Scientist: The target is a DUF386 domain-containing protein from Planctomycetota.

Target sequence: MIVDHIKNHAKYMHLPHRILRAIEYLASTDFTFVENGQYELDGKNLVSIVNRYKTKLPEQAVWESHRKYIDVQFMAGGSERVGHISLANAPAIKSPYSSEKDVIFYEPGTEYFEAPMGTFMIFYPDDIHAPSLALGTPPTPTEVVKVVVKVAV

Starting minibinder: QPASPEEEEEDRKIIIALSQLYIRATFLAFVLRREKRMVKRMIKEGGGGSERLQRILKRLERALKIVEAIKAILEEIIERIRERMRERQQ

Structure prediction before any mutation:
Amino acid sequence: MIVDHIKNHAKYMHLPHRILRAIEYLASTDFTFVENGQYELDGKNLVSIVNRYKTKLPEQAVWESHRKYIDVQFMAGGSERVGHISLANAPAIKSPYSSEKDVIFYEPGTEYFEAPMGTFMIFYPDDIHAPSLALGTPPTPTEVVKVVVKVAV
Amino acid sequence: QPASPEEEEEDRKIIIALSQLYIRATFLAFVLRREKRMVKRMIKEGGGGSERLQRILKRLERALKIVEAIKAILEEIIERIRERMRERQQ
């Protein structure tokens, strides 16, 4: 897993070309002019998904991983809480791998971090993640602009 | 006053298509800026005397201005469509 502010994107020039392309796209695009939807950047090899939503309460958390794609997620607006656990320490599987959806669901982990506006996150296939969660005590749903670039492995 | 489902779907299809064009124009601008920086460095390293590199630089600057103008037009159209969509929802 990589988590950093998008302003630090130059530190990651050593990463594979498609991941660099995803980071440069995120750093250079004003998403206020991009509608919710799915946008092919390089066919199925590099697909951007733009969503606007309210963050979820903890009981709505979805813990997942992917096999065919790396997730490069970006907080274009707003902030959220994100759960993470390495596959080496995986919780019990809740739903087995679906090749159609490229997803495995897991029972909840216990570790979280905060992703403020401007944060990008790289989730490899070994990175089980639970994004889109509300921040605060008590957790308070807020508006988010989230971009997920799916990078073919 | 309320939008028909057909009108709302059409506006969504149009704005998604414009968003795709905006993303492509943004990437082209990025590539042109990178090429411009490379040519500027080549001119500096060669002492600034190459008329060929100076002409390439001017062409890159002109192309970038065109792409930025296209981006601005797309932004304007996207905002007009969003404004129309908001008005139908009120």

All structures and effects here are computed, and none has been confirmed by experiment.

What do the binder mutations I23V and R82E do to the interaction?

Colleague: They are predicted to loosen it greatly, leaving no reliable pose. In the starting design, I23 rests against target Y25, V34 and Y39, while R82 hydrogen-bonds to the target's T32 backbone and forms a salt bridge with its E35. Valine offers less bulk and glutamate could repel E35, so either may contribute.

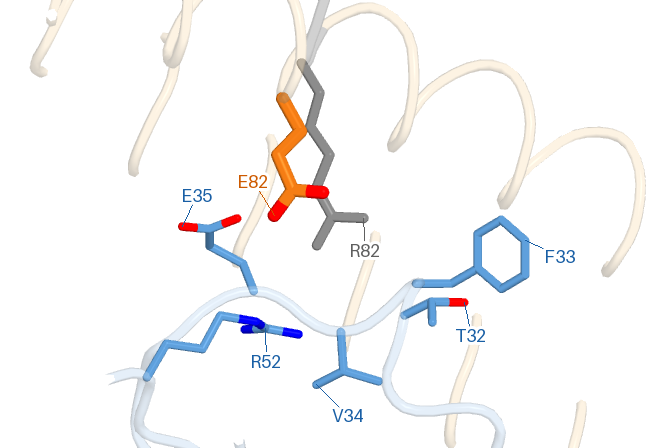
R82E overlaid on the earlier pose near target T32, E35 and R52, with the old side chain gray, the new orange and target residues blue. Here and below, any dashes link polar atoms that lie close in one sampled model; the text follows the consensus of the predictions, so the two can differ.

Scientist: With S19F and Q20Y, is the binder predicted to attach better?

Colleague: No, far less well in the prediction, with no dependable placement. Binder S19 fits against target V34 and Y39 and hydrogen-bonds to the E35 backbone, while Q20 also touches Y39. Two large rings probably crowd this spot.

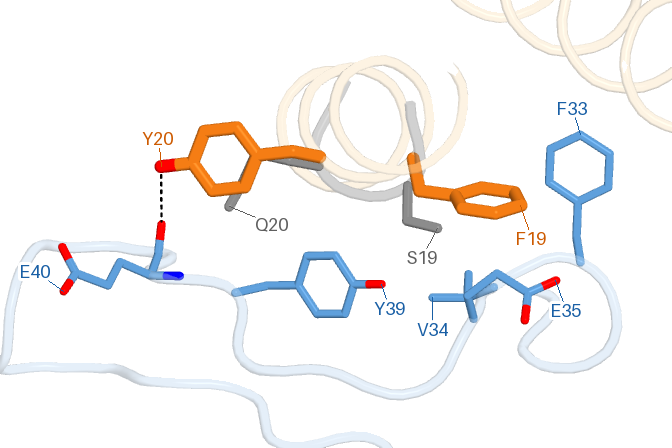
S19F and Q20Y with target V34, E35 and Y39.

Scientist: Is the R34E and I78V variant predicted to bind more weakly than the baseline, or more strongly?

Colleague: More weakly, by the prediction. Binder I78, on the second helix, leans on target F33, which the shorter valine hardly reaches. Neither residue at binder position 34 makes a lasting contact, though the charge reversal could still matter.

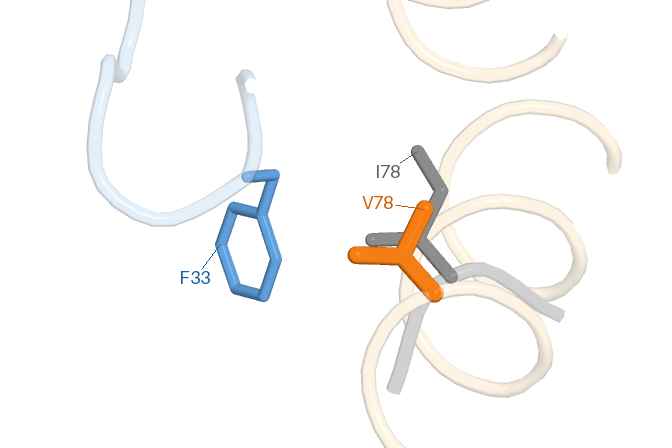
I78V beside target F33.

Scientist: S19Y with F27N: good idea or bad for predicted binding?

Colleague: Bad; predicted binding drops sharply and the pose becomes uncertain. Asparagine replaces the binder ring that lies against target R21. Position 19 again receives an aromatic residue, which suggests, without isolating the cause, that it has little spare room.

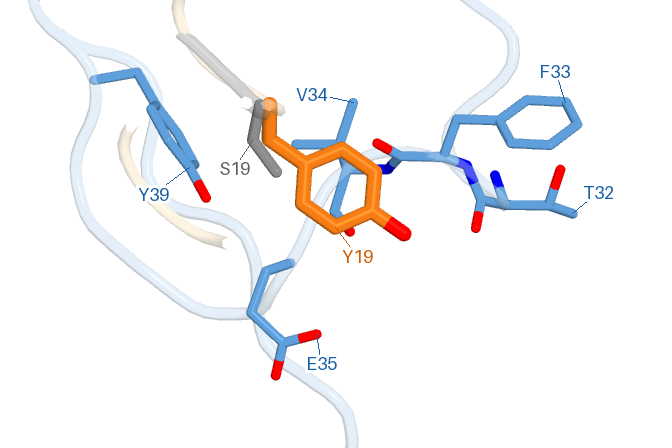
S19Y overlaid on the earlier pose near target V34, E35 and Y39.

Scientist: How do F27D and E75K affect the interaction?

Colleague: They loosen it greatly in the model. Binder D27 gains a salt bridge with target R21, and K75 touches target F33 just as E75 does. The new charge pair may be a poor substitute for the ring's broad surface, although the reversal at 75 could share the blame.

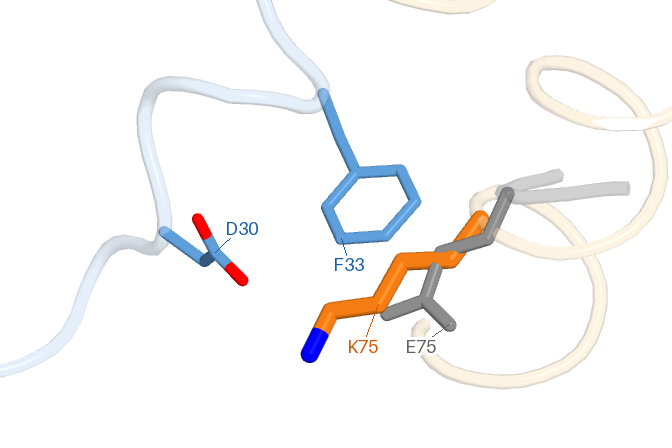
E75K near target D30 and F33.

Scientist: Is the binder expected to attach better after I15L and F27Y?

Colleague: Yes, it is predicted to, and this becomes the baseline. Binder L15 keeps the contact with target E35, while I16 loses its own. Y27 only grazes target R21, where phenylalanine sits more closely. These contacts don't explain the gain.

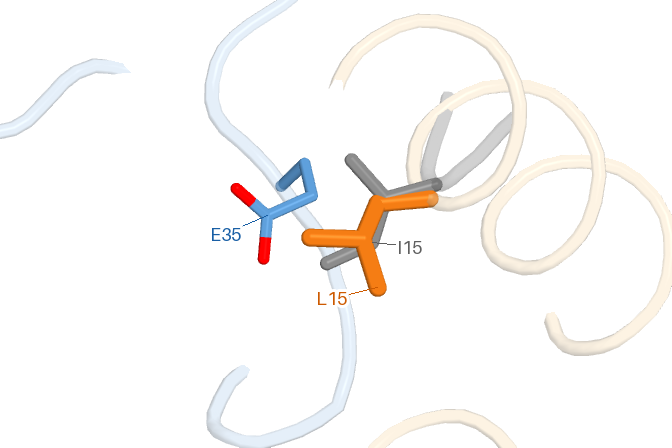
I15L beside target E35.

Scientist: Is the variant adding Q20K and T26S predicted to be weaker or stronger?

Colleague: Stronger, by the prediction, so both mutations join the baseline. Binder K20 lies on target Y39 as glutamine does. Threonine 26 presses on target S28, whereas serine just brushes S28 and T29. Binder I16 regains target E35, Y22 reaches target D30, and Y27 hydrogen-bonds to target E24. The smaller serine may let the first helix settle differently, but neither mutation is tested alone.

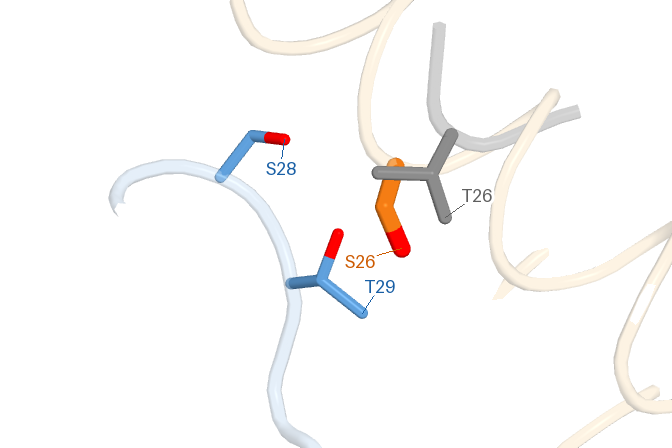
T26S near target S28 and T29.

Scientist: Are I16Q and I23V a good idea?

Colleague: No, expected binding drops. Binder Q16 trades contact with target E35 for a hydrogen bond to the N36 backbone. V23 still reaches target Y25, V34 and Y39, but binder Y27 no longer nestles against target E24. One carbon fewer at 23 may fill that hydrophobic patch less well.

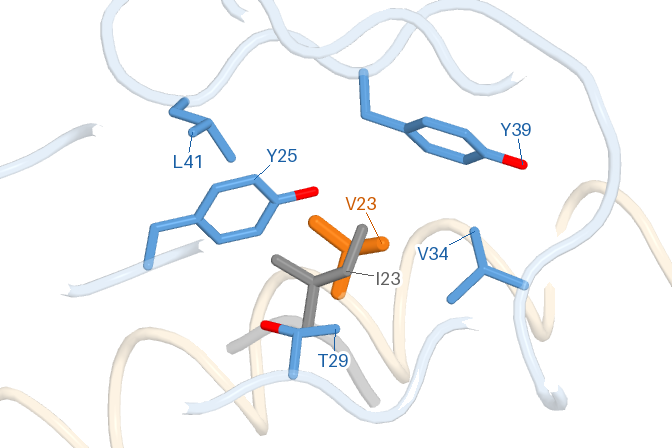
I23V among target Y25, V34 and Y39.

Scientist: What do F30G and Q54K do to the interaction?

Colleague: Nothing notable; it holds in the model, and the baseline stays. Binder F30 covers target H9, E24 and S28, while glycine only skims E24 and S28. Position 54 makes no lasting contact either way. Binder Y27 loses its hydrogen bond but settles against target R21 and Y25, perhaps compensating.

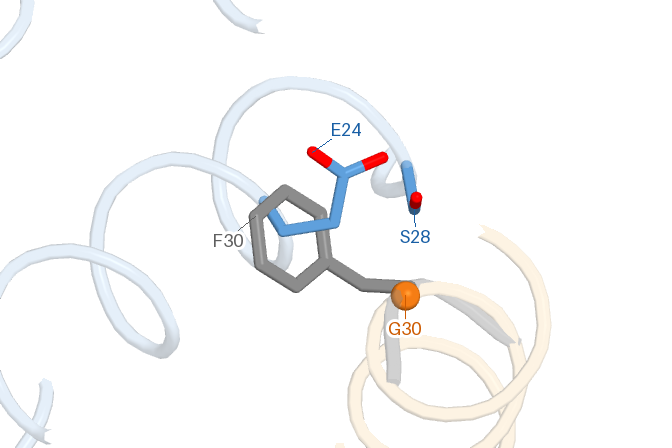
F30G near target E24 and S28, with the old binder overlaid on the new pose.

Scientist: Are I16R and I56R predicted to make the binder attach better?

Colleague: No, predicted attachment is about as before, so neither is kept. Binder R16 lies against target E35 without forming a salt bridge, its long stem perhaps standing in for isoleucine. Position 56 has no stable contact with the target.

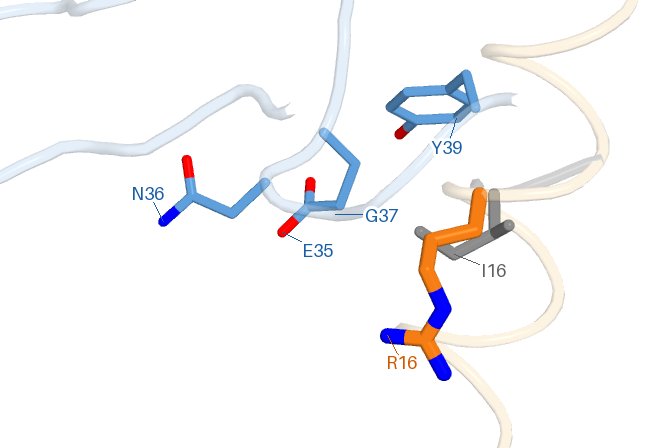
I16R near target E35 and N36.

Scientist: Is the I23V and K40Q variant expected to bind more weakly or more strongly?

Colleague: More weakly, in the prediction. Binder V23 keeps target Y25 and V34 but loses Y39. Since position 40 has no lasting contact before or after, the shortening at 23 is the likelier cause, consistent with both earlier variants carrying it.

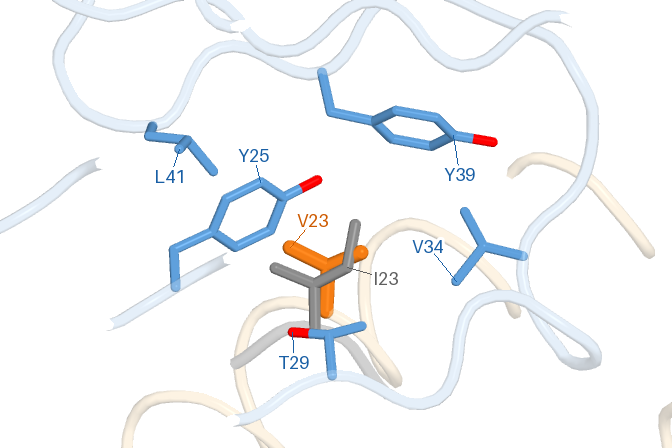
I23V with target Y25, V34 and Y39.

Scientist: Y22F and K71Y: good or bad for modelled binding?

Colleague: Bad; computed affinity falls. Binder F22 keeps tyrosine's contacts with target D30 and F33 and adds V34, while Y71 loses lysine's faint touch on target S28. Binder E75 now sits near the like-charged target D30, and Y27 loses its close fit on target E24. Removing a hydroxyl and a positive charge may suit this acidic neighborhood poorly.

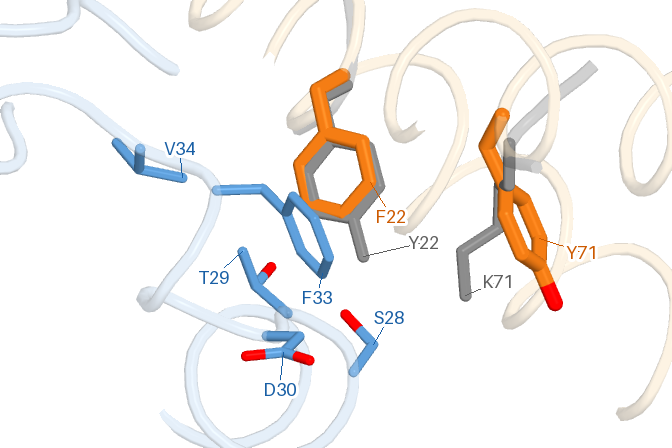
Y22F and K71Y near target S28, D30, F33 and V34.

Scientist: What happens to the interaction with F30E and I78V?

Colleague: It is predicted to loosen. Binder E30 keeps the ring's contact with target S28 but puts a negative charge beside target E24, and binder Y27 loses its hold on E24. V78 still touches target F33. Repulsion is plausible, since glycine at 30 is tolerated, but I78V also appears in an earlier weaker variant.

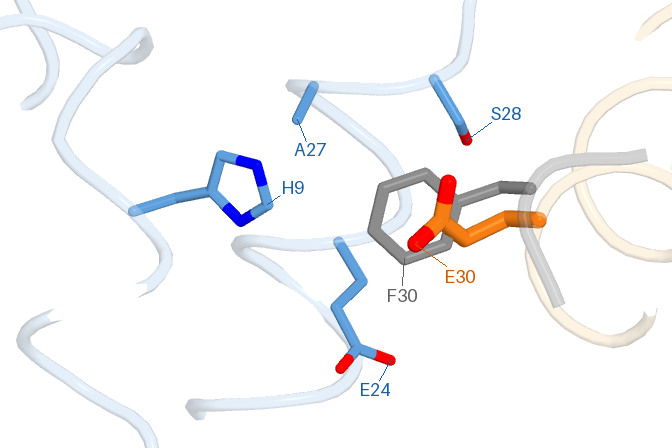
F30E near target H9, E24 and S28.

Scientist: After K20R and R82I, is predicted attachment better?

Colleague: No, the model makes it far worse and finds no trustworthy pose. Replacing binder K20 on target Y39 with arginine keeps the charge. Isoleucine at 82, however, cannot supply arginine's bonds to target E35 and the T32 backbone, making it the stronger suspect.

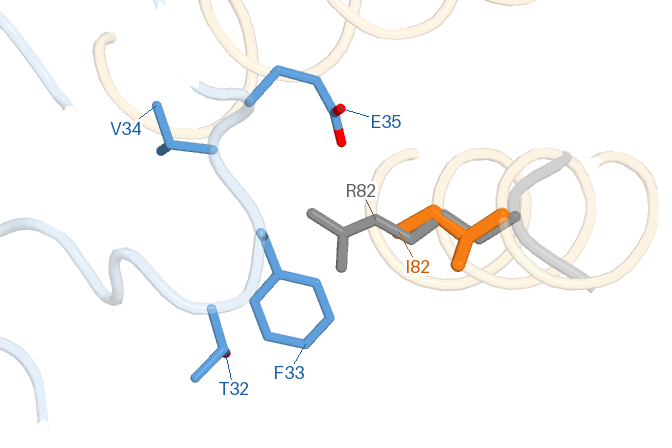
R82I overlaid on the earlier pose near target T32 and E35.

Scientist: Is the S26L and I78F variant expected to be weaker or stronger than the baseline?

Colleague: Weaker, the prediction suggests. Binder L26 presses on target T29, which serine only grazes, and F78 spreads from target F33 onto V34 and E35. Yet binder I23 loses target V34, Y22 loses target D30, and Y27 loses its hydrogen bond to target E24. The added bulk may push these neighbors out of place.

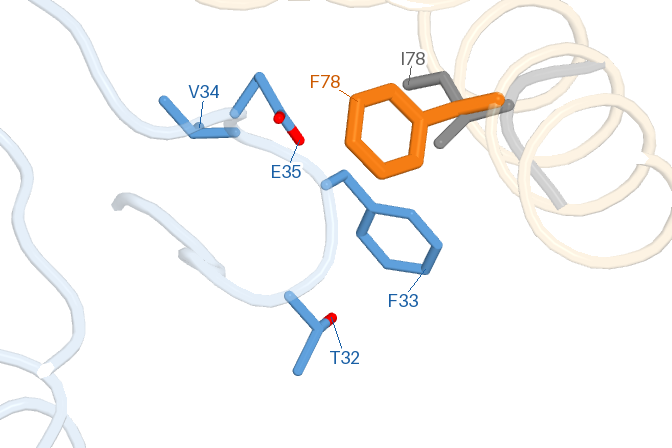
I78F near target F33, V34 and E35.

Scientist: Are F30V and I77M good or bad for computed binding?

Colleague: Neither, really; predicted binding holds steady, and the baseline stays. Binder V30 keeps target E24 but exchanges H9 and S28 for R21 and Y25. Position 77 makes no stable contact. Binder Y27 moves its hydrogen bond from target E24 to R21, and S26 gains one to target T29, so this end seems adaptable.

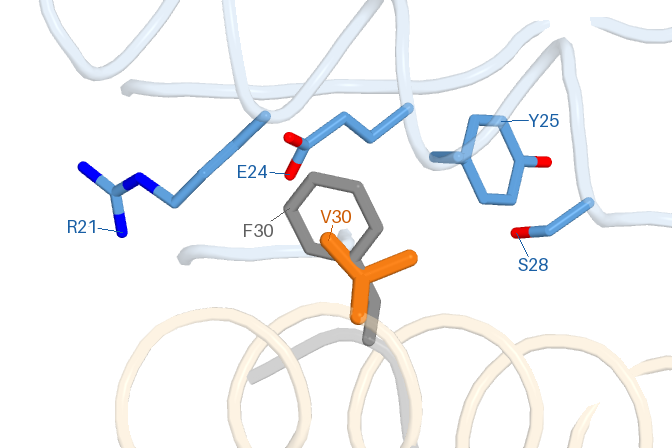
F30V near target R21, E24 and Y25, with the old binder overlaid on the new pose.

Scientist: What do Y27F and I81V do to the interaction?

Colleague: Little; it is expected to hold. Binder F27 loses the hydrogen bond to target E24 but still rests against it, and position 81 has no lasting contact. The ring appears to matter more than its hydroxyl.

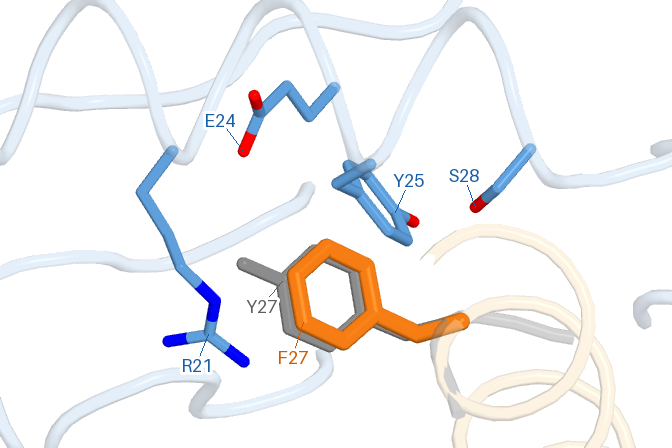
Y27F near target R21, E24 and Y25.

Scientist: Which design is best overall?

Colleague: The baseline carrying I15L, Q20K, T26S and F27Y, predicted to bind far better than the start, with a confident interface.

Final sequence: QPASPEEEEEDRKILIALSKLYIRASYLAFVLRREKRMVKRMIKEGGGGSERLQRILKRLERALKIVEAIKAILEEIIERIRERMRERQQ

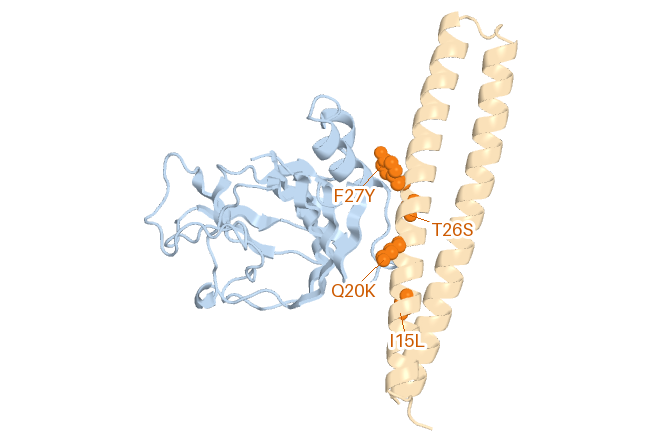
The final complex, with the target pale blue, the binder pale orange and side chains that differ from the start as orange spheres.

Scientist: What does this target want from a binder?

Colleague: Mutations come in pairs, so individual preferences are inferences. On the binder's first helix, the predictions favor a small serine at 19 against the target's E35 backbone, and isoleucine at 23 across its Y25, V34 and Y39. They also favor tyrosine at 22 beside target D30 and F33, and an aromatic ring at 27 by target E24, which forms a salt bridge with binder R34 in the final model. Leucine at 15, lysine at 20 and serine at 26 accompany the gains.

On the second helix, they favor isoleucine at 78 on target F33, flanked by E75 and E79, and arginine at 82 reaching target T32 and E35. Binder position 16 tolerates arginine, and 30 tolerates glycine or valine.

The predictions argue against rings at 19, valine at 23, shrinking or enlarging 78, acidic residues at 27, 30 or 34, and replacing R82. An added contact does not necessarily improve predicted binding.